# A nanobody against a HicB family protein

The target is a bacterial protein of the HicB family, best known as antitoxins. The site considered here lies mainly on the β-strands and loops near its N-terminus.

Target sequence: MITMRYGKYIASVEFDQQAGILYGEVTNLNDVVTFQGRSVSELEQALKESIESYLNACARFGKEPERPYTGVFQVRIRPEVHRWAVMAAQSEGKSLNKWVSEKLEEALKGEHRIANDQPVR

Starting nanobody: QVQLVESGGGLVQAEGSLRLSCLVSGDISIRGPAGWYRQAPGKQREFVARIRINGRLKYADSVRGRFTISKDNSKKTLYLQMGSLQPEDTAVYYCRLYGTEDYWGQGTQVTVSS

In silico complex, binder last:
Amino acid sequence: MITMRYGKYIASVEFDQQAGILYGEVTNLNDVVTFQGRSVSELEQALKESIESYLNACARFGKEPERPYTGVFQVRIRPEVHRWAVMAAQSEGKSLNKWVSEKLEEALKGEHRIANDQPVR
Amino acid sequence: QVQLVESGGGLVQAEGSLRLSCLVSGDISIRGPAGWYRQAPGKQREFVARIRINGRLKYADSVRGRFTISKDNSKKTLYLQMGSLQPEDTAVYYCRLYGTEDYWGQGTQVTVSS
């Protein structure tokens, strides 16, 4: 799996050997934006054009386009929770960022599963 | 030349299970994103499930935990495993390939009796 970027948009690319084509999809949107090409140069252009087409379509139909999920965001939490989180991270020898990231991943564990390839307990 | 043919629908009792298949033929790959939609009588077609190029899955809230989407790229087949079926799941189910052109199957009827 190869990744590509255009601005804040991140895409994954997969080679289909049978068709002789590279397929791509923007992965940090819930809306589906796809593209394809036969070379890296074609893919870069197709990615740009597909994102521009997506934004133009949103404007034409009065839809607010999704902002790409970059993995960087701010949260507002109670001051005592903030302090407790810092203390918990410190007791585990971790930065606050790492500690919070791990807790979010733990909380979302079931949401990430690919059902077909996951063993059932 | 591209055809999507659904199969595996039919009549089933409530709490039963069905597995839908969508066979893709023609000069097209199913490595891109693909999904299932359904349409009940008198209602608009609605999203059921989607599988993305990176393996990420999305389900409509009404089917989460009961339905499982998957695909087999070597067989050019998209699947929908449906469990714990209820009468409100009764609909024509359509498979879809996303792309510059969207491709849709003709649909397969799923009927869940109470």

Numbering runs sequentially along each chain, not by an antibody scheme. All structures and changes in binding described here were computed, and none was measured. Each step was made on, and compared with, the best design so far, called the parent.

## The CDR loops

The starting nanobody had no reliable modelled position on the target. With Arg52Leu in place in CDR2, the target was predicted to be engaged less well than by the parent. Neither design docked convincingly, so no contact explained the loss.

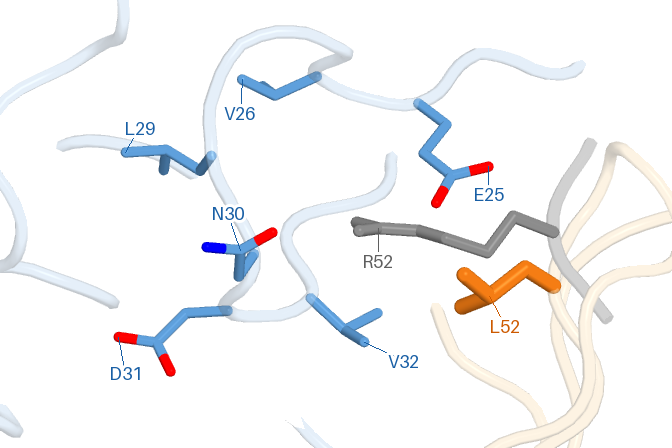
Arg52Leu near target Glu25, Val26 and Asn30, with the old side chain gray, the new one orange and target residues blue. These views use one predicted model apiece and draw its polar contacts as dashes; the text goes by what most predictions agree on, which may be fewer bonds.

Arg31Lys + Ile53Pro + Asn54Leu + Tyr98Pro was predicted to impair binding. The substitutions spanned all three CDRs, and prolines restrict the backbone, but without a trustworthy pose the cause stayed unknown.

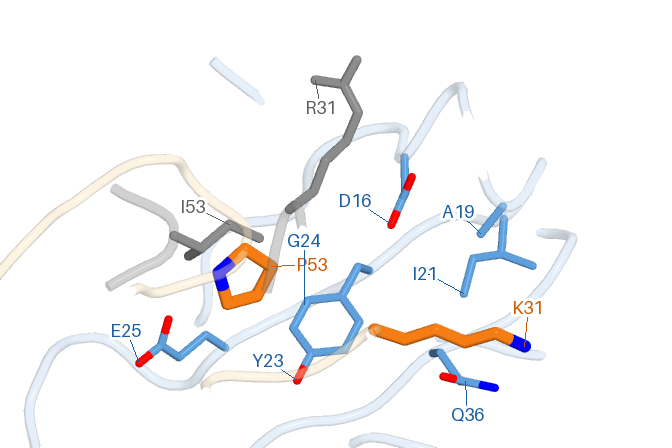
Ile53Pro and Arg31Lys with target Asp16, Tyr23 and Glu25.

Bearing Arg52Tyr + Ile53Glu, the binder was predicted to bind less strongly. CDR2 traded a positive charge for a ring and a hydrophobic side chain for an acid, and its placement remained uncertain.

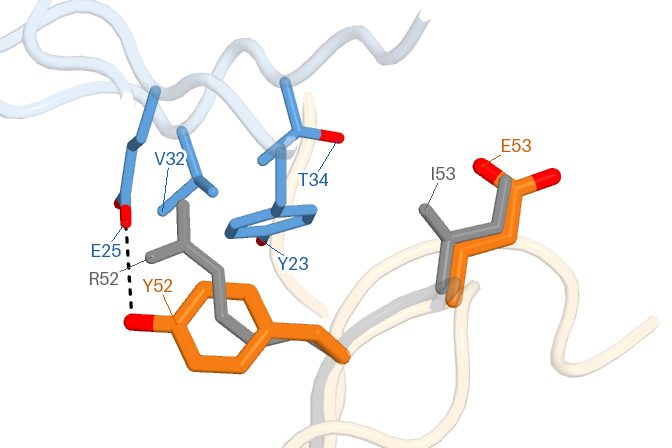
Arg52Tyr + Ile53Glu near target Tyr23, Glu25 and Val32, with the old binder laid onto the new pose.

With Ser29Gly, the modelled hold on the target loosened. Glycine removed a hydroxyl from CDR1 and may have made the loop more flexible, though again there were no dependable contacts to compare.

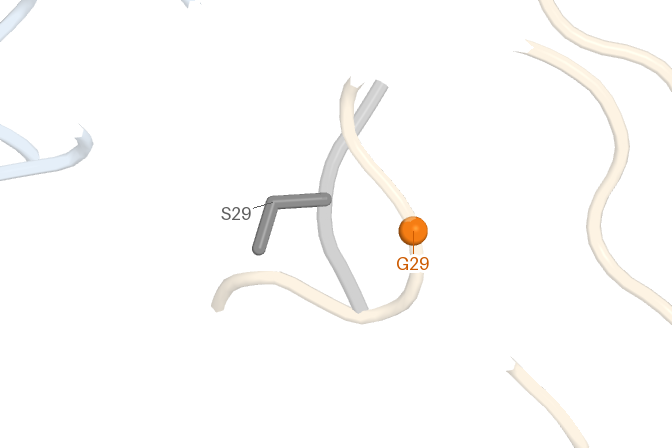
Ser29Gly, with the old binder laid onto the new pose and no target residue close enough to draw.

The computed effect of Ile30Leu + Arg31Ile + Gly99Arg + Thr100Ser was favorable, and a credible pose emerged. In CDR1, Leu30 lay against target Asp16 and made a backbone hydrogen bond to it, while Ile31 had no steady contact. In CDR3, Arg99 formed a salt bridge with the same Asp16, rested on target Tyr23 and made a backbone hydrogen bond to target Thr34. Ser100 hydrogen-bonded to target Gln36. The gain belonged to the set as a whole, which became the parent.

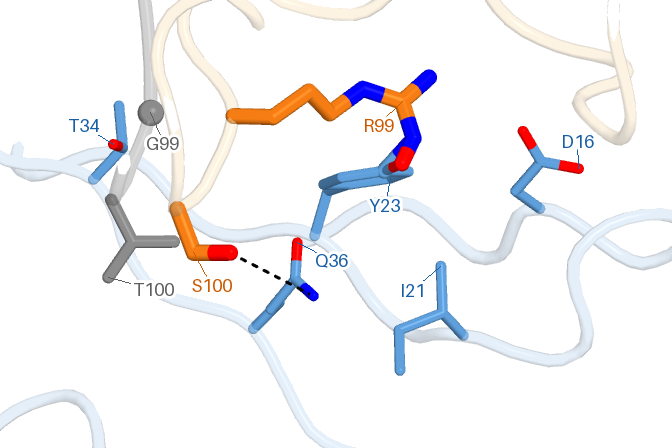
Gly99Arg and Thr100Ser with target Asp16, Tyr23, Thr34 and Gln36.

The predicted effect of Arg99Phe was weaker binding, and the pose became uncertain again. Phenylalanine could in principle pack on target Tyr23 but cannot pair with Asp16, which suggested that this position needed more than bulk.

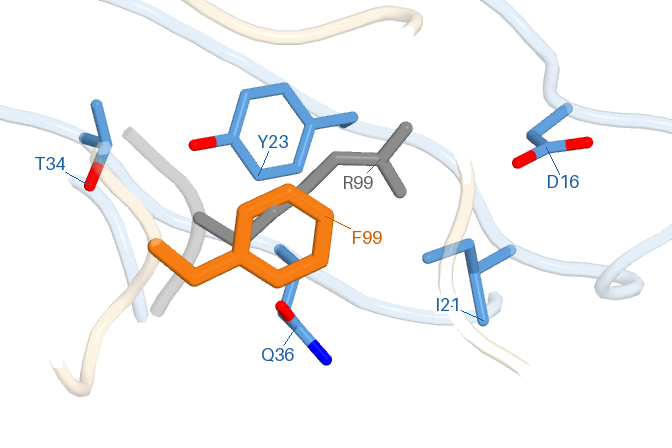
Arg99Phe with target Asp16, Ile21 and Tyr23.

## CDR1, CDR2 and their surroundings

With Gly26Ile + Leu57Asp in place, predicted engagement was far worse than the parent's, with no reliable pose. Binder Gly26 had only grazed target Gln18, and Leu57 had rested on target Ala115. Either a crowded CDR1 or a charge replacing that nonpolar contact could have been responsible.

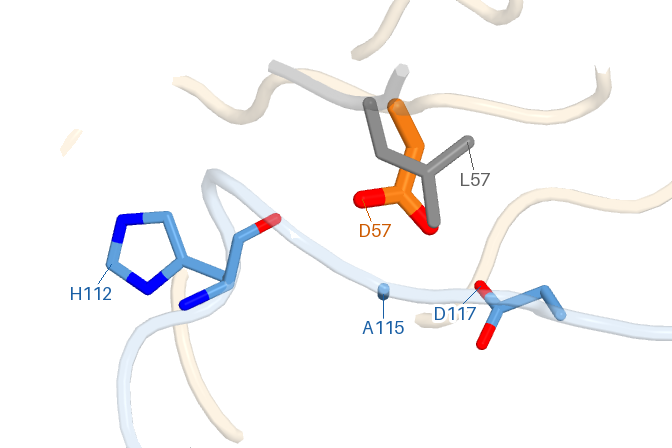
Leu57Asp near target His112, Ala115 and Asp117, with the variant laid onto the parent's pose.

Pro33Ile + Arg52Ser + Gly55Pro + Tyr59Asp severely impaired modelled binding. In the parent, Pro33 had packed against target Glu25, while Arg52 had formed a salt bridge with it and hydrogen bonds to the backbone of target Val26, Leu29 and Asn30. Gly55 and Tyr59 had lain near target Ala115 and His112, respectively. The variant lost its defined pose, and no single substitution could be blamed.

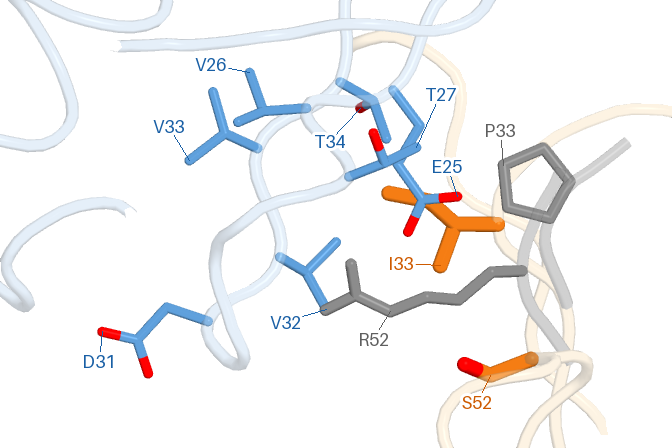
Arg52Ser and Pro33Ile near target Glu25, Val26 and Val32, with the variant laid onto the parent's pose.

Bearing Pro33Val alone, the binder was predicted to bind more strongly. Valine kept the contact with target Glu25, added packing on target Val32 and made a backbone hydrogen bond to target Tyr23. Unlike proline, valine has a backbone NH and favors extended chain, which plausibly suited pairing with a strand. Binder Asn54 lost its contact with target Thr27, but Val33 was carried forward.

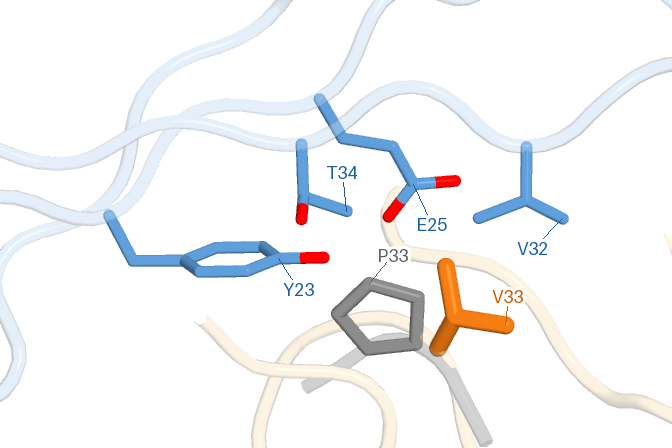
Pro33Val with target Tyr23, Glu25 and Val32.

With Lys58Leu, the modelled hold was essentially unchanged. The lysine had no steady partner, and the leucine reached target Ala115. That peripheral contact apparently added little, and the parent was retained.

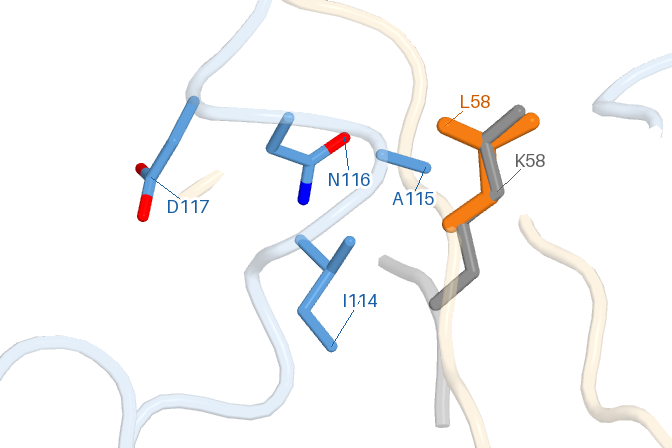
Lys58Leu near target Ile114 and Ala115.

## The loops along the target's strands

The computed effect of Ile28Asn + Arg50Thr + Tyr59Phe + Arg99His was strongly unfavorable, leaving no dependable pose. Binder Ile28 had only brushed the target around Asp16, Tyr59 had no steady contact, and Arg50 had packed on target Val32. Histidine, shorter and mostly neutral, would poorly replace Arg99 in the salt bridge to target Asp16, although the other substitutions may have contributed.

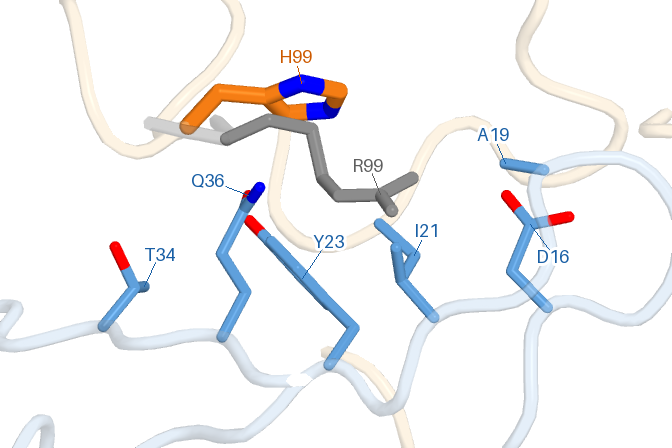
Arg99His with target Asp16, Tyr23 and Thr34.

Gly26Tyr + Ile31Tyr + Arg52Met + Lys58Val was predicted to give much weaker binding, again without a reliable pose. By then Ile31 had settled against target Asp16 and Tyr23, where a tyrosine may have been too large. Methionine could not reproduce the polar bonds of Arg52, and position 26 again gained bulk beside target Gln18. These possibilities were not separated.

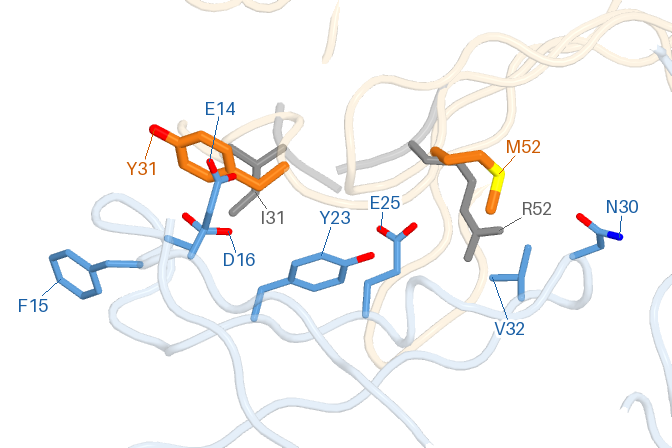
Arg52Met and Ile31Tyr near target Asp16, Tyr23 and Glu25, with the variant laid onto the parent's pose.

With Ile53Leu + Lys58Ile in place, the target was predicted to be engaged better than by the parent. Leu53 kept the backbone hydrogen bond to target Glu25 and the packing on Glu14, Tyr23 and Glu25, while exchanging target Met1 and Ser12 for Gly24. Position 58 still had no steady partner. CDR1 also gained contacts: Asp27 and Ser29 hydrogen-bonded to the backbone of target Ala19 and Gln17, respectively, and Leu30 reached target Tyr23. Leucine's different branching may have seated the loops better, though it was not tested alone. Both substitutions were kept.

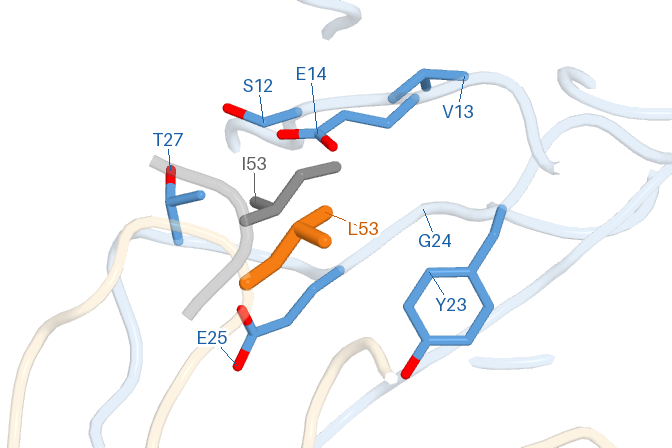
Ile53Leu with target Glu14, Tyr23, Gly24 and Glu25.

Arg52Thr + Arg56His + Tyr59Ser + Arg99Lys greatly impaired predicted binding, and the pose shifted. Thr52 only grazed target Glu25, His56 lacked the hydrogen bond Arg56 had made to target Asn30, and position 59 stayed marginal. Lys99 still lay on target Tyr23 but, despite its charge, lost the salt bridge to Asp16. A few contacts formed elsewhere, but CDR1 lost hydrogen bonds to target Asp16, Gln17 and Ala19.

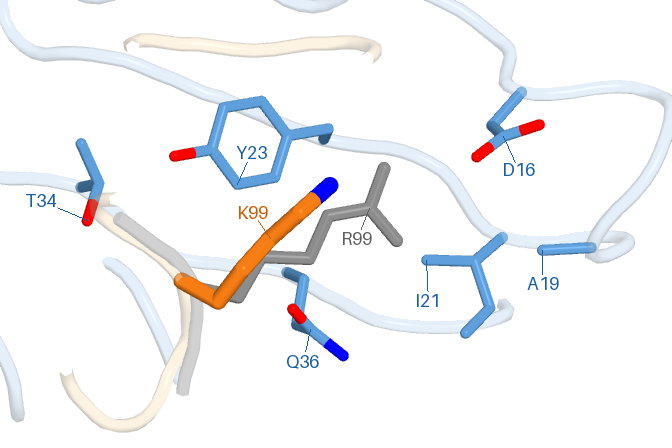
Arg99Lys with target Asp16, Ala19 and Tyr23.

Bearing Val33Thr + Tyr98Leu + Arg99Leu + Ser100Asn, the binder was predicted to bind far less strongly and could not be placed with confidence. Val33 and Tyr98 had both made backbone hydrogen bonds to target Tyr23 and packed on target Val32, and Ser100 had touched target Gln36. Altering these while removing the Arg99 salt bridge probably disturbed the center of the interface.

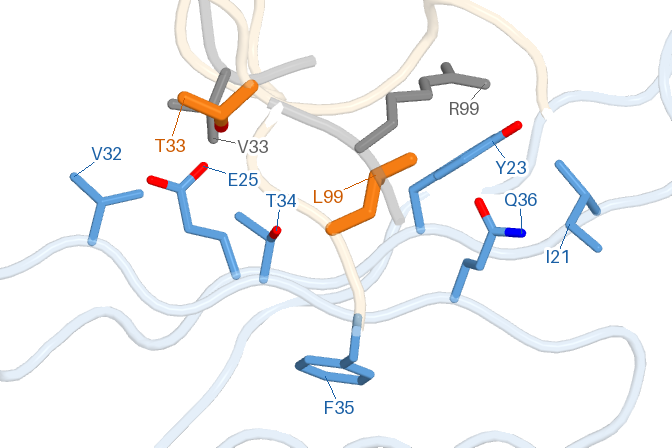
Arg99Leu and Val33Thr with target Tyr23, Glu25, Val32 and Thr34.

## Positions 52 and 32 and the CDR margins

With Arg52Gly, the modelled hold was about the same, and the parent stayed. The salt bridge to target Glu25 and the hydrogen bonds to the following loop vanished, as did the packing of binder Val33 on target Val32. In apparent compensation, Arg50 bonded to the backbone of target Asn30, Leu53 reached target Ser12 and Asn54 reached target Met1. Arg52 was thus dispensable here, so its loss alone need not explain the earlier setbacks.

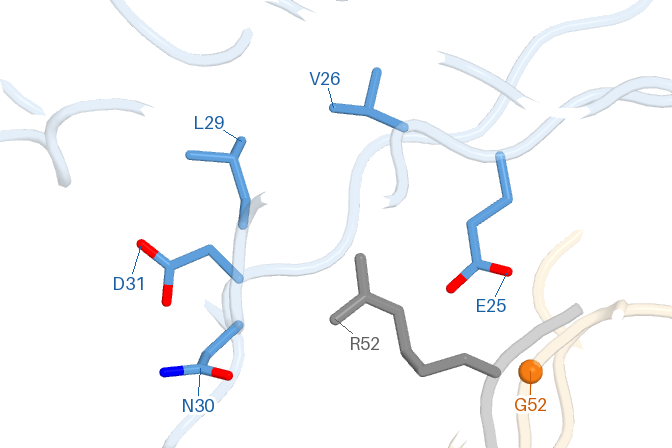
Arg52Gly with target Glu25, Val26, Leu29 and Asn30.

The computed effect of Gly32Val in CDR1 was strongly unfavorable. Valine packed on target Tyr23, which glycine had only skimmed, and binder Phe47 and Leu53 gained contacts. However, Asp27 and Ser29 lost hydrogen bonds to target Ala19, Asp16 and Gln17. The added side chain probably pushed CDR1 out of position.

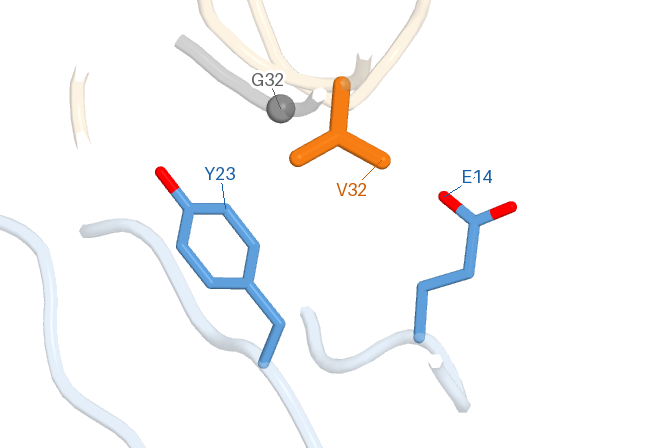
Gly32Val with target Glu14 and Tyr23.

Arg52Gly + Gly55Asp + Ile58Leu + Asp102Ser was predicted to give stronger binding, and all four substitutions were kept. Binder Arg50, Leu53 and Asn54 gained the same contacts as with Arg52Gly alone, while Val33 and Ser100 lost their packing on target Val32 and Gln36, respectively. Asp55 and Ser102 had no steady partners, and Leu58 only brushed target Asn30 and Arg113. Since Arg52Gly alone had been neutral, the other substitutions presumably mattered, but the contacts did not show how.

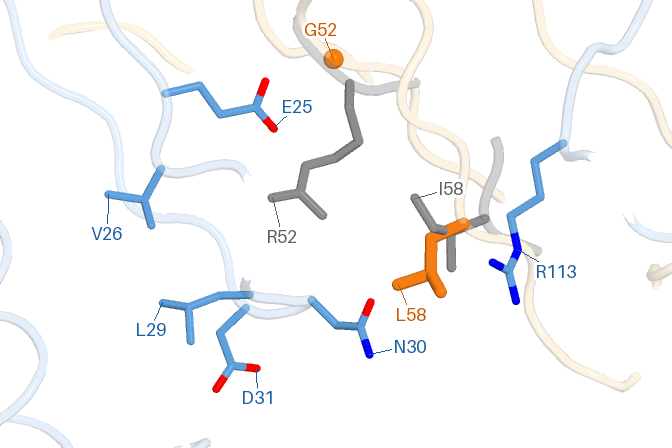
Arg52Gly and Ile58Leu with target Glu25, Asn30 and Arg113.

## The interface as a whole

That variant was the best design overall. It was predicted to bind far better than the start, with moderate confidence in its interface.

Its sequence: QVQLVESGGGLVQAEGSLRLSCLVSGDISLIGVAGWYRQAPGKQREFVARIGLNDRLLYADSVRGRFTISKDNSKKTLYLQMGSLQPEDTAVYYCRLYRSESYWGQGTQVTVSS

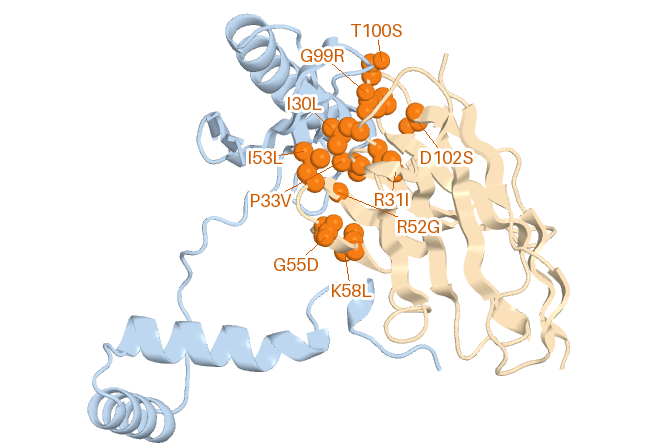
The final complex, with the target pale blue, the binder pale orange and side chains that differ from the start as orange spheres.

The predictions favored a binder that followed the target's strands through backbone hydrogen bonds, from Val33 and Tyr98 to target Tyr23 and from Leu53 to target Glu25. Medium-sized aliphatic side chains at binder positions 30, 33 and 53 packed around target Tyr23. Target Asp16 was best served by arginine at 99, together with hydrogen bonds from Ser29 and Leu30. Arginines at 50 and 56 held the loop around target Asn30, and Arg56 paired with Glu25 in the final design, where position 52 was glycine.

The predictions argued against proline at 33, bulk at 32 and replacing Arg99. Large residues at 26 were also suspect, though tested only in combination. Extra packing on target Ala115 brought no evident benefit, and framework Arg64 remained near target Arg113, a possible repulsion left untested. Above all, the models favored preserving the CDR1 hydrogen bonds around target Asp16 and Gln17 over adding packing at their expense.